Edits to a nanobody modelled against a DUF952 domain-containing protein

The starting design is a nanobody (VHH) of 121 residues, modelled across helices and a neighbouring loop of a DUF952 domain-containing protein from an Anaerolineae bacterium. All structures and outcomes described here are computed predictions, and none has been checked by experiment. Residues are numbered sequentially along each chain, without an antibody numbering scheme.

Target sequence: MLYHLISRSQFDGQPADEPYFAASLADEGFIHLSATPQQVAWVAANLYPDVLDLAVLVIDESLLTAPVRYDETPDGVFPHLYGTLDRDAIVAIEPVWAIVAHGGC

Starting nanobody: QVQLQESGGGLVQAGGSLRLSCAASGRTLRNFFVGWYRQAPGKERELVATILPSGSTDYADSVRGRFTIARDNAKNTVYLQMNSLNPEDTAVYYCNAVTVTGPNFELDDYWGQGTQVTVSS

The binder's Phe33, in CDR1, lies against target helix residues Ala41, Ala44, Ala45, Val96 and Val100. In CDR2, Pro53 meets target Ala45, while Ser54 and Ser56 reach target loop residues Pro49 and Leu52, respectively. The binder's own Leu52 and its framework Leu47 touch target Trp97. From CDR3, Val100, Phe105 and Leu107 cover the region around target Gln38 and Trp42. Each mutant is compared with the parent sequence, meaning the best design up to that point, and edits always refer to the binder.

The first mutant, P53V/S54L, changes the CDR2 residues that touch target Ala45 and Pro49. It is predicted to bind far worse, and no reliable placement on the target emerges. Losing the rigid proline could reshape the loop, and leucine may be too large for the serine's site, but the two effects cannot be separated.

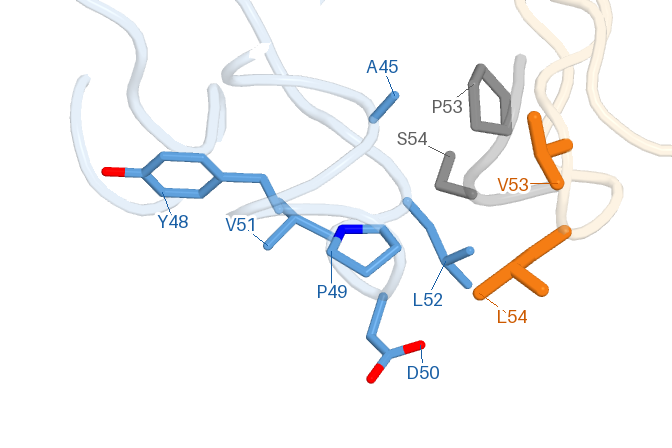
Close-up of P53V/S54L by target Ala45 and Tyr48 to Leu52, with old side chains in gray, new ones in orange and target residues in blue. Here and below, any dashes link polar atoms that lie close in one sampled model; the text counts only contacts that most of the models share.

F33Y adds a hydroxyl to the CDR1 ring that rests on target Ala41, Ala44, Ala45, Val96 and Val100. Predicted binding is about the same, and the edit is not kept. Tyr33 donates a hydrogen bond to the backbone of target Ala41 and reaches Trp97, but no longer lies against Ala44 or Ala45. The polar gain may simply offset the lost nonpolar contact.

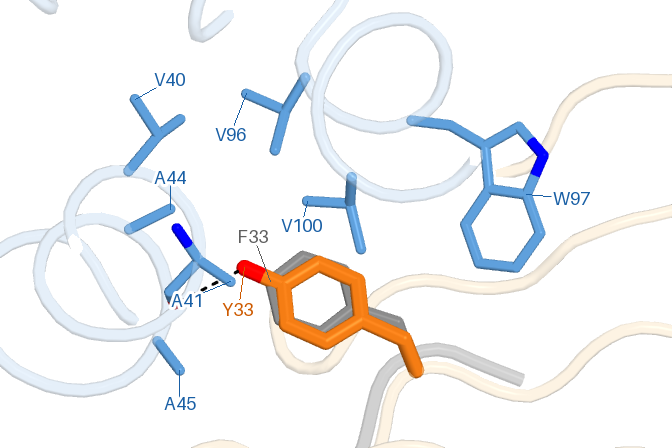
F33Y with target Ala41, Ala44, Ala45, Val96, Trp97 and Val100.

S54T adds a methyl group to the CDR2 serine beside target Pro49. This mutant is predicted to bind worse. Thr54 only grazes the target loop, and although binder Asp58 gains contact with target Trp97, Phe33 loses target Ala45 and Leu107 loses target Gln38. A branched side chain may fit poorly here and shift the whole binder.

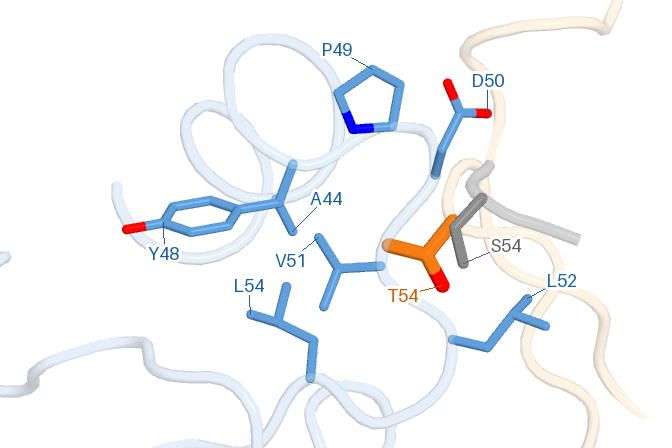
S54T with target Ala44, Tyr48 to Leu52, and Leu54.

N31V/V100Y alters a CDR1 asparagine that only brushes target Ala45 and the CDR3 valine set against target Gln38, Ala41 and Trp42. Binding is predicted to be far worse, with no dependable model of the complex. Tyrosine could overfill the valine's place on the helix, though a contribution from N31V cannot be excluded.

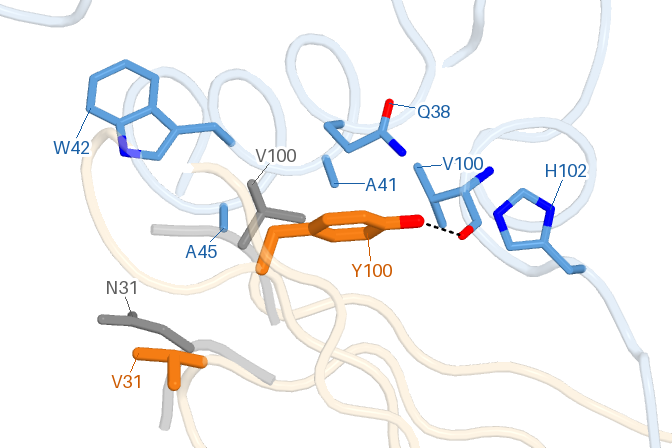
N31V/V100Y with target Gln38, Ala41, Trp42, Ala45, Val100 and His102.

P53Y/D109N replaces the proline on target Ala45 along with a CDR3 aspartate that has no consistent target contact. The pair is predicted to bind far worse, and its position on the target is uncertain. Since the proline lies in the interface, a large ring in its place is the likelier cause, but neither edit is tested alone.

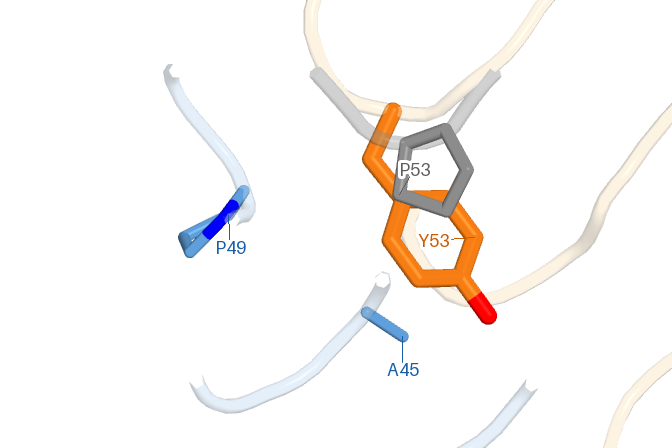
P53Y with target Ala45 and Pro49.

In S54I/V98T, the edited residues are the serine next to target Pro49 and a CDR3 valine in slight contact with target Val100. The prediction is for far worse binding, without a trustworthy bound arrangement. Isoleucine branches near the backbone, as threonine does, and may crowd the target loop. V98T also puts a polar group near a nonpolar surface, so either edit could contribute.

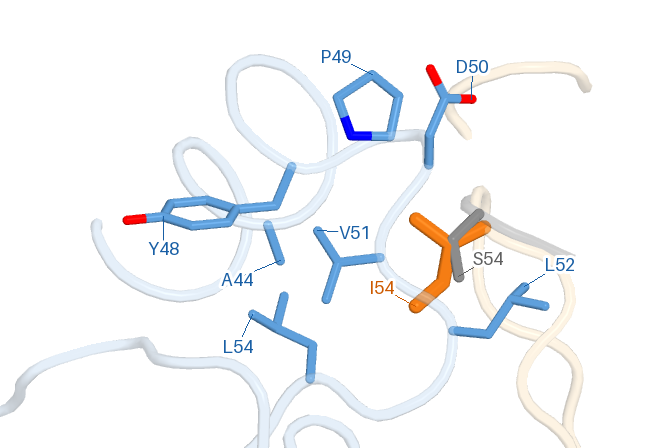
S54I with target Ala44, Tyr48 to Leu52, and Leu54.

D58E lengthens a CDR2 aspartate that makes no lasting contact with the target. The mutant is predicted to bind about as well as the parent sequence and is set aside. Glu58 reaches target Trp97 while binder Phe33 loses target Ala45, an exchange that appears to bring no net benefit.

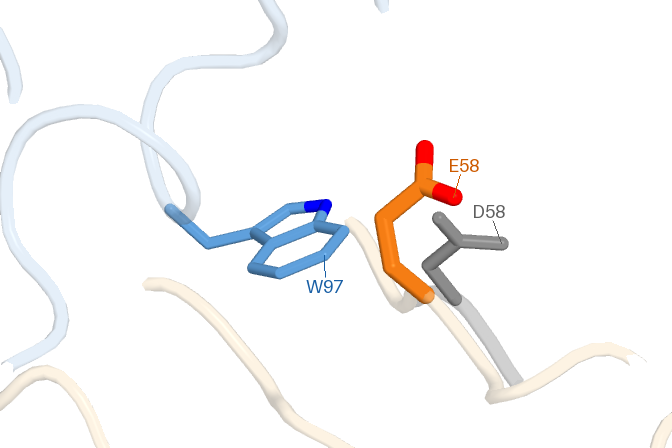
D58E with target Trp97.

D58N instead removes the charge from the same noncontacting aspartate. Predicted binding is again essentially unchanged, and the parent sequence stays. Asn58 also touches target Trp97, with the same loss of Ala45 by the binder's Phe33. Neither length nor charge seems to matter much among these polar side chains.

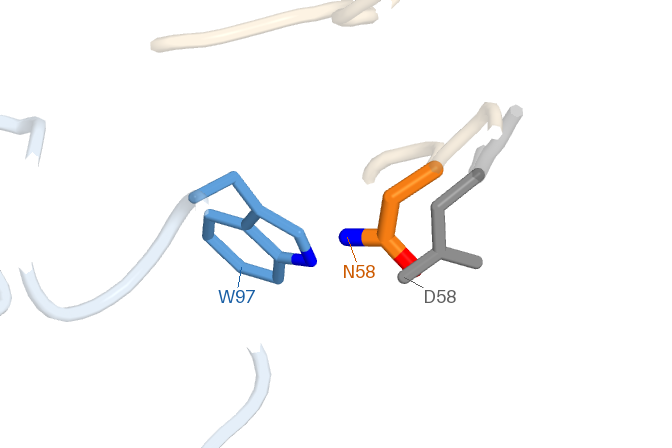
D58N with target Trp97.

S56G/T99V removes the CDR2 side chain that touches target Leu52 and hydrogen-bonds to its backbone, and changes a CDR3 threonine with no regular target contact. This mutant is predicted to bind better and becomes the parent sequence. Gly56 retains only a faint contact with target Leu52, Val99 still has no steady partner, and binder Phe105 gains target Gln38. These contacts do not readily explain the gain. Glycine might ease the CDR2 turn, or valine might steady CDR3, but neither edit can be credited separately.

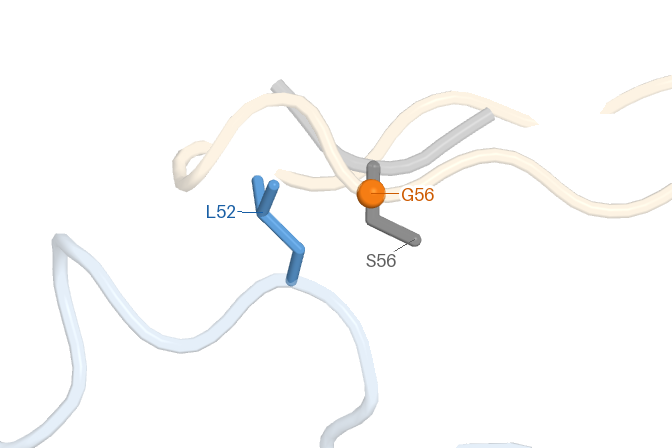
S56G with target Leu52.

G102K places a long, positively charged side chain on a CDR3 glycine that just grazes target Trp42. Little change in binding is predicted, so the edit is dropped. Lys102 lies against target Trp42 and Asp75 and forms a salt bridge with the latter. Such a pair may be worth little if it is exposed to water and restrains a flexible side chain.

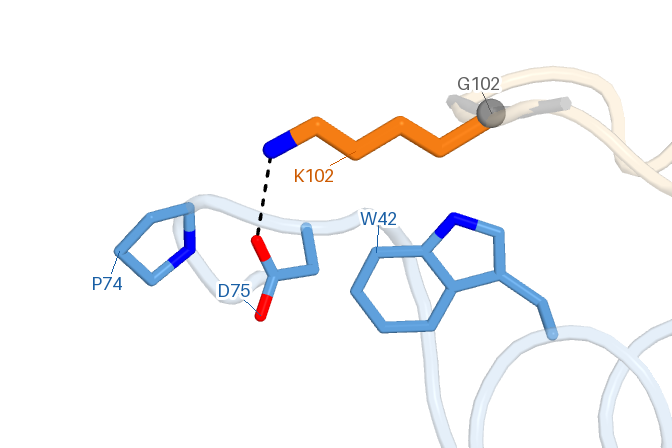
G102K with target Trp42, Pro74 and Asp75.

V100T swaps a methyl for a hydroxyl in the binder valine that contacts target Gln38, Ala41 and Trp42. It is predicted to bind about equally well and is not carried forward. Thr100 keeps target Ala41 and Trp42 but loses Gln38. The similar shapes of threonine and valine suggest that size matters more here than strictly nonpolar character.

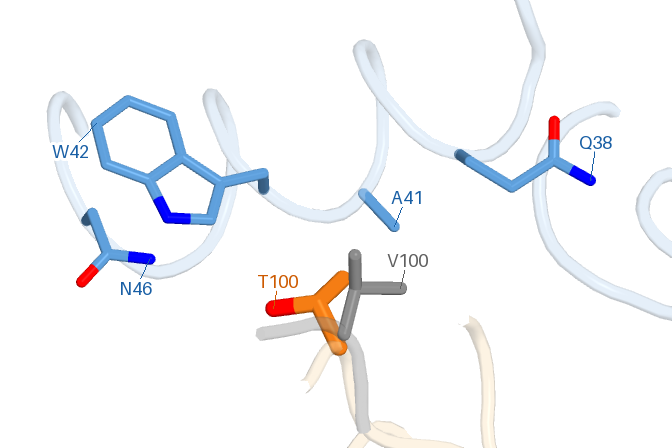
V100T with target Gln38, Ala41, Trp42 and Asn46.

P53H changes only the proline that rests on target Ala45. The mutant is predicted to bind far worse. His53 hydrogen-bonds to the backbone of target Ala44 and Tyr48 and touches Ala44, Ala45 and Pro49. Elsewhere, however, binder Phe33 loses target Ala45, Ser54 loses Pro49, and binder Val100 loses Gln38. The larger residue seems to make its own contacts by displacing the rest of the interface, and the proline's backbone constraint may also be missed.

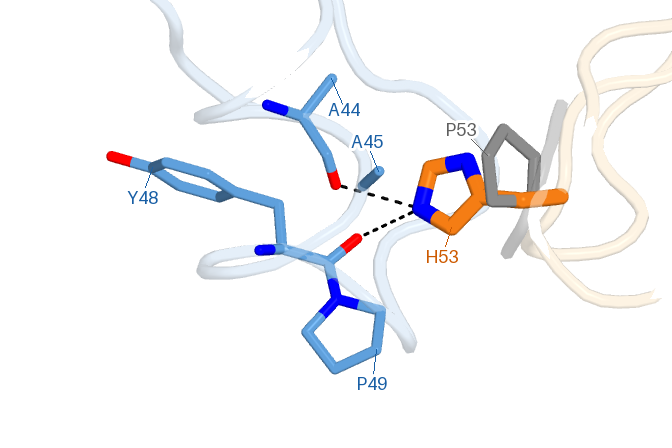
P53H with target Ala44, Ala45, Tyr48 and Pro49.

T50Q/P53L edits two CDR2 residues, a threonine that touches target Trp97 in the parent sequence and the proline on target Ala45. Far worse binding is predicted, and the binder finds no well-defined position. Glutamine may crowd the tryptophan, but the result also fits the other proline replacements, all of which occur in mutants with large predicted losses.

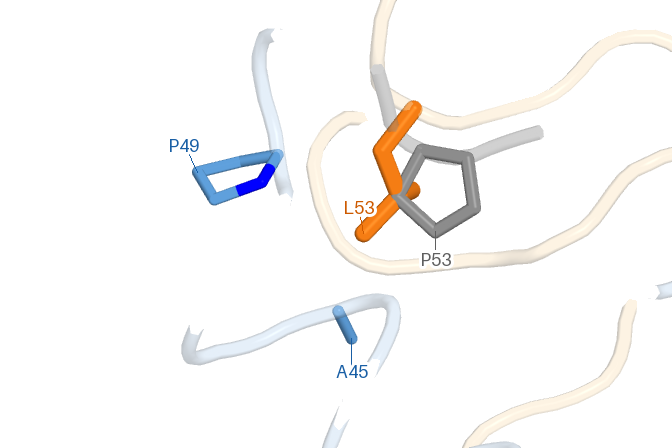
P53L with target Ala45 and Pro49.

S54K replaces a serine that, in the current parent sequence, touches target Pro49 and Asp50 and hydrogen-bonds to the backbone of Val51. It is predicted to bind far worse. Lys54 keeps only the Pro49 contact and forms no salt bridge with the nearby target Asp50. Taken with the threonine, leucine and isoleucine variants, this suggests a tight site suited to a small hydroxyl side chain.

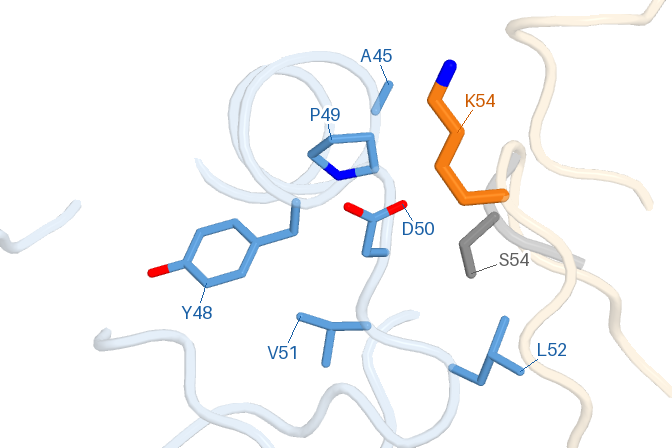
S54K with target Ala45 and Tyr48 to Leu52.

V98I extends by one carbon the CDR3 valine that only just reaches target Val100. This mutant is predicted to bind better and takes over as the parent sequence. Ile98 contacts target Trp97, Val100 and Ala101, and binder Asn96 also gains Trp97, while binder Val100 loses target Gln38 and Phe105 loses Gly76. The added carbon probably fills a nonpolar gap against the helix, enough to outweigh those losses.

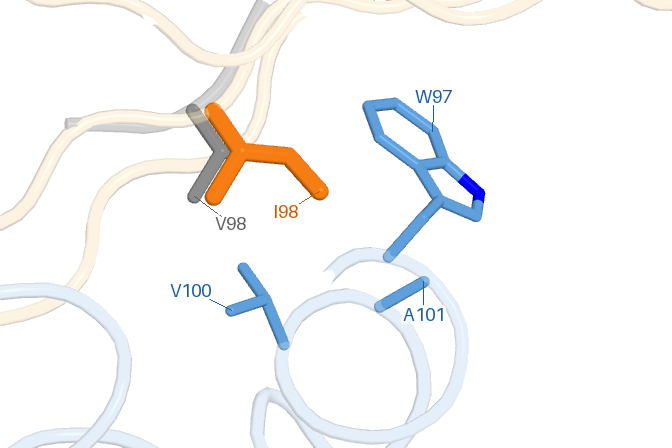
V98I with target Trp97, Val100 and Ala101.

G55Y puts an aromatic ring on a CDR2 glycine in marginal contact with target Leu52. Binding is predicted to be worse, and the edit is discarded. Tyr55 makes no more than the same marginal contact, so the interface offers no clear explanation. The turn may need a backbone shape that glycine adopts more easily.

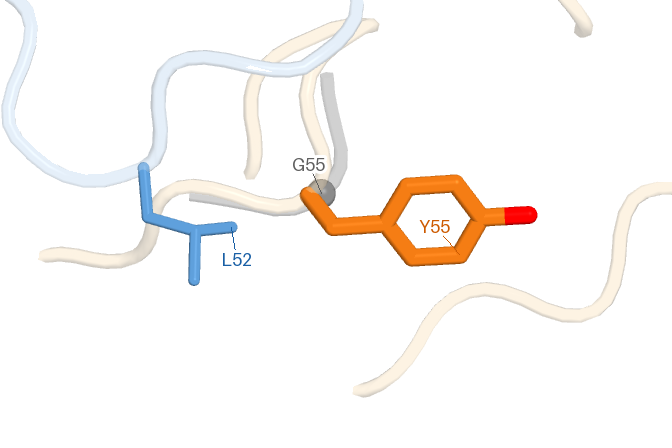
G55Y with target Leu52.

G102K/P103T changes adjacent CDR3 residues that lightly brush target Trp42 and Asp75, respectively. The mutant is predicted to bind much like the parent sequence and is not retained. This time Lys102 only grazes target Trp42 and makes no salt bridge, Thr103 has no persistent contact, and binder Phe105 regains target Gly76. This part of the loop appears to tolerate change while adding little to the interface.

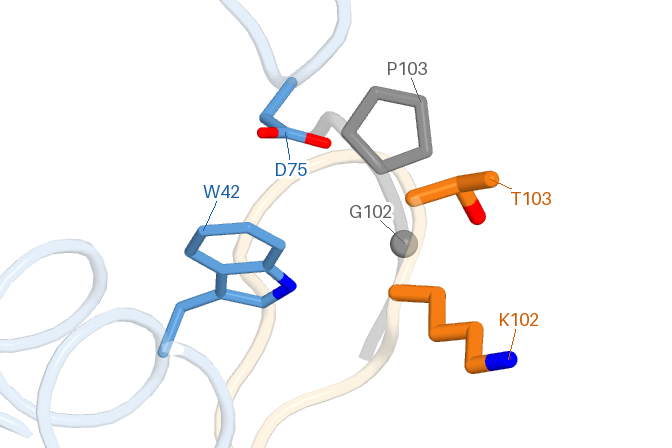
G102K/P103T with target Trp42 and Asp75.

The best design overall is S56G/V98I/T99V, which is predicted to bind far better than the starting nanobody and has a confidently modelled interface.

Final nanobody: QVQLQESGGGLVQAGGSLRLSCAASGRTLRNFFVGWYRQAPGKERELVATILPSGGTDYADSVRGRFTIARDNAKNTVYLQMNSLNPEDTAVYYCNAIVVTGPNFELDDYWGQGTQVTVSS

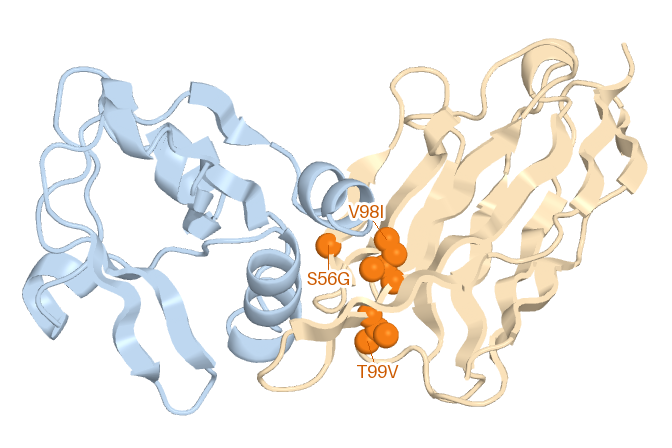
The whole final complex, with the target in pale blue, the binder in pale orange and side chains that differ from the start as orange spheres.

The predictions favor a binder that covers the target's nonpolar helical surface with closely fitted side chains. An aromatic ring at binder position 33 spans target Ala41 to Ala45 and Val96 to Val100. Isoleucine is preferred to valine at binder position 98, against target Trp97, Val100 and Ala101. Target Trp97 is further surrounded by binder Leu47, Thr50, Asn96 and framework Tyr37, which hydrogen-bonds to it. Around target Gln38 and Trp42, the modelled interface uses a small branched residue at binder position 100, either valine or threonine, together with Phe105 and Leu107.

In CDR2, the predictions favor keeping Pro53 on target Ala45, Ser54 against the target loop from Pro49 to Val51, and Gly55 beside them, with Gly56 favored as a pair with CDR3 Val99. Larger side chains at binder positions 53 to 55 are best avoided, and possibly at position 100 as well. Extra polar contacts, whether a hydrogen bond from binder position 33 or a salt bridge from position 102, bring no predicted gain here, and new contacts that displace existing ones can cost more than they add.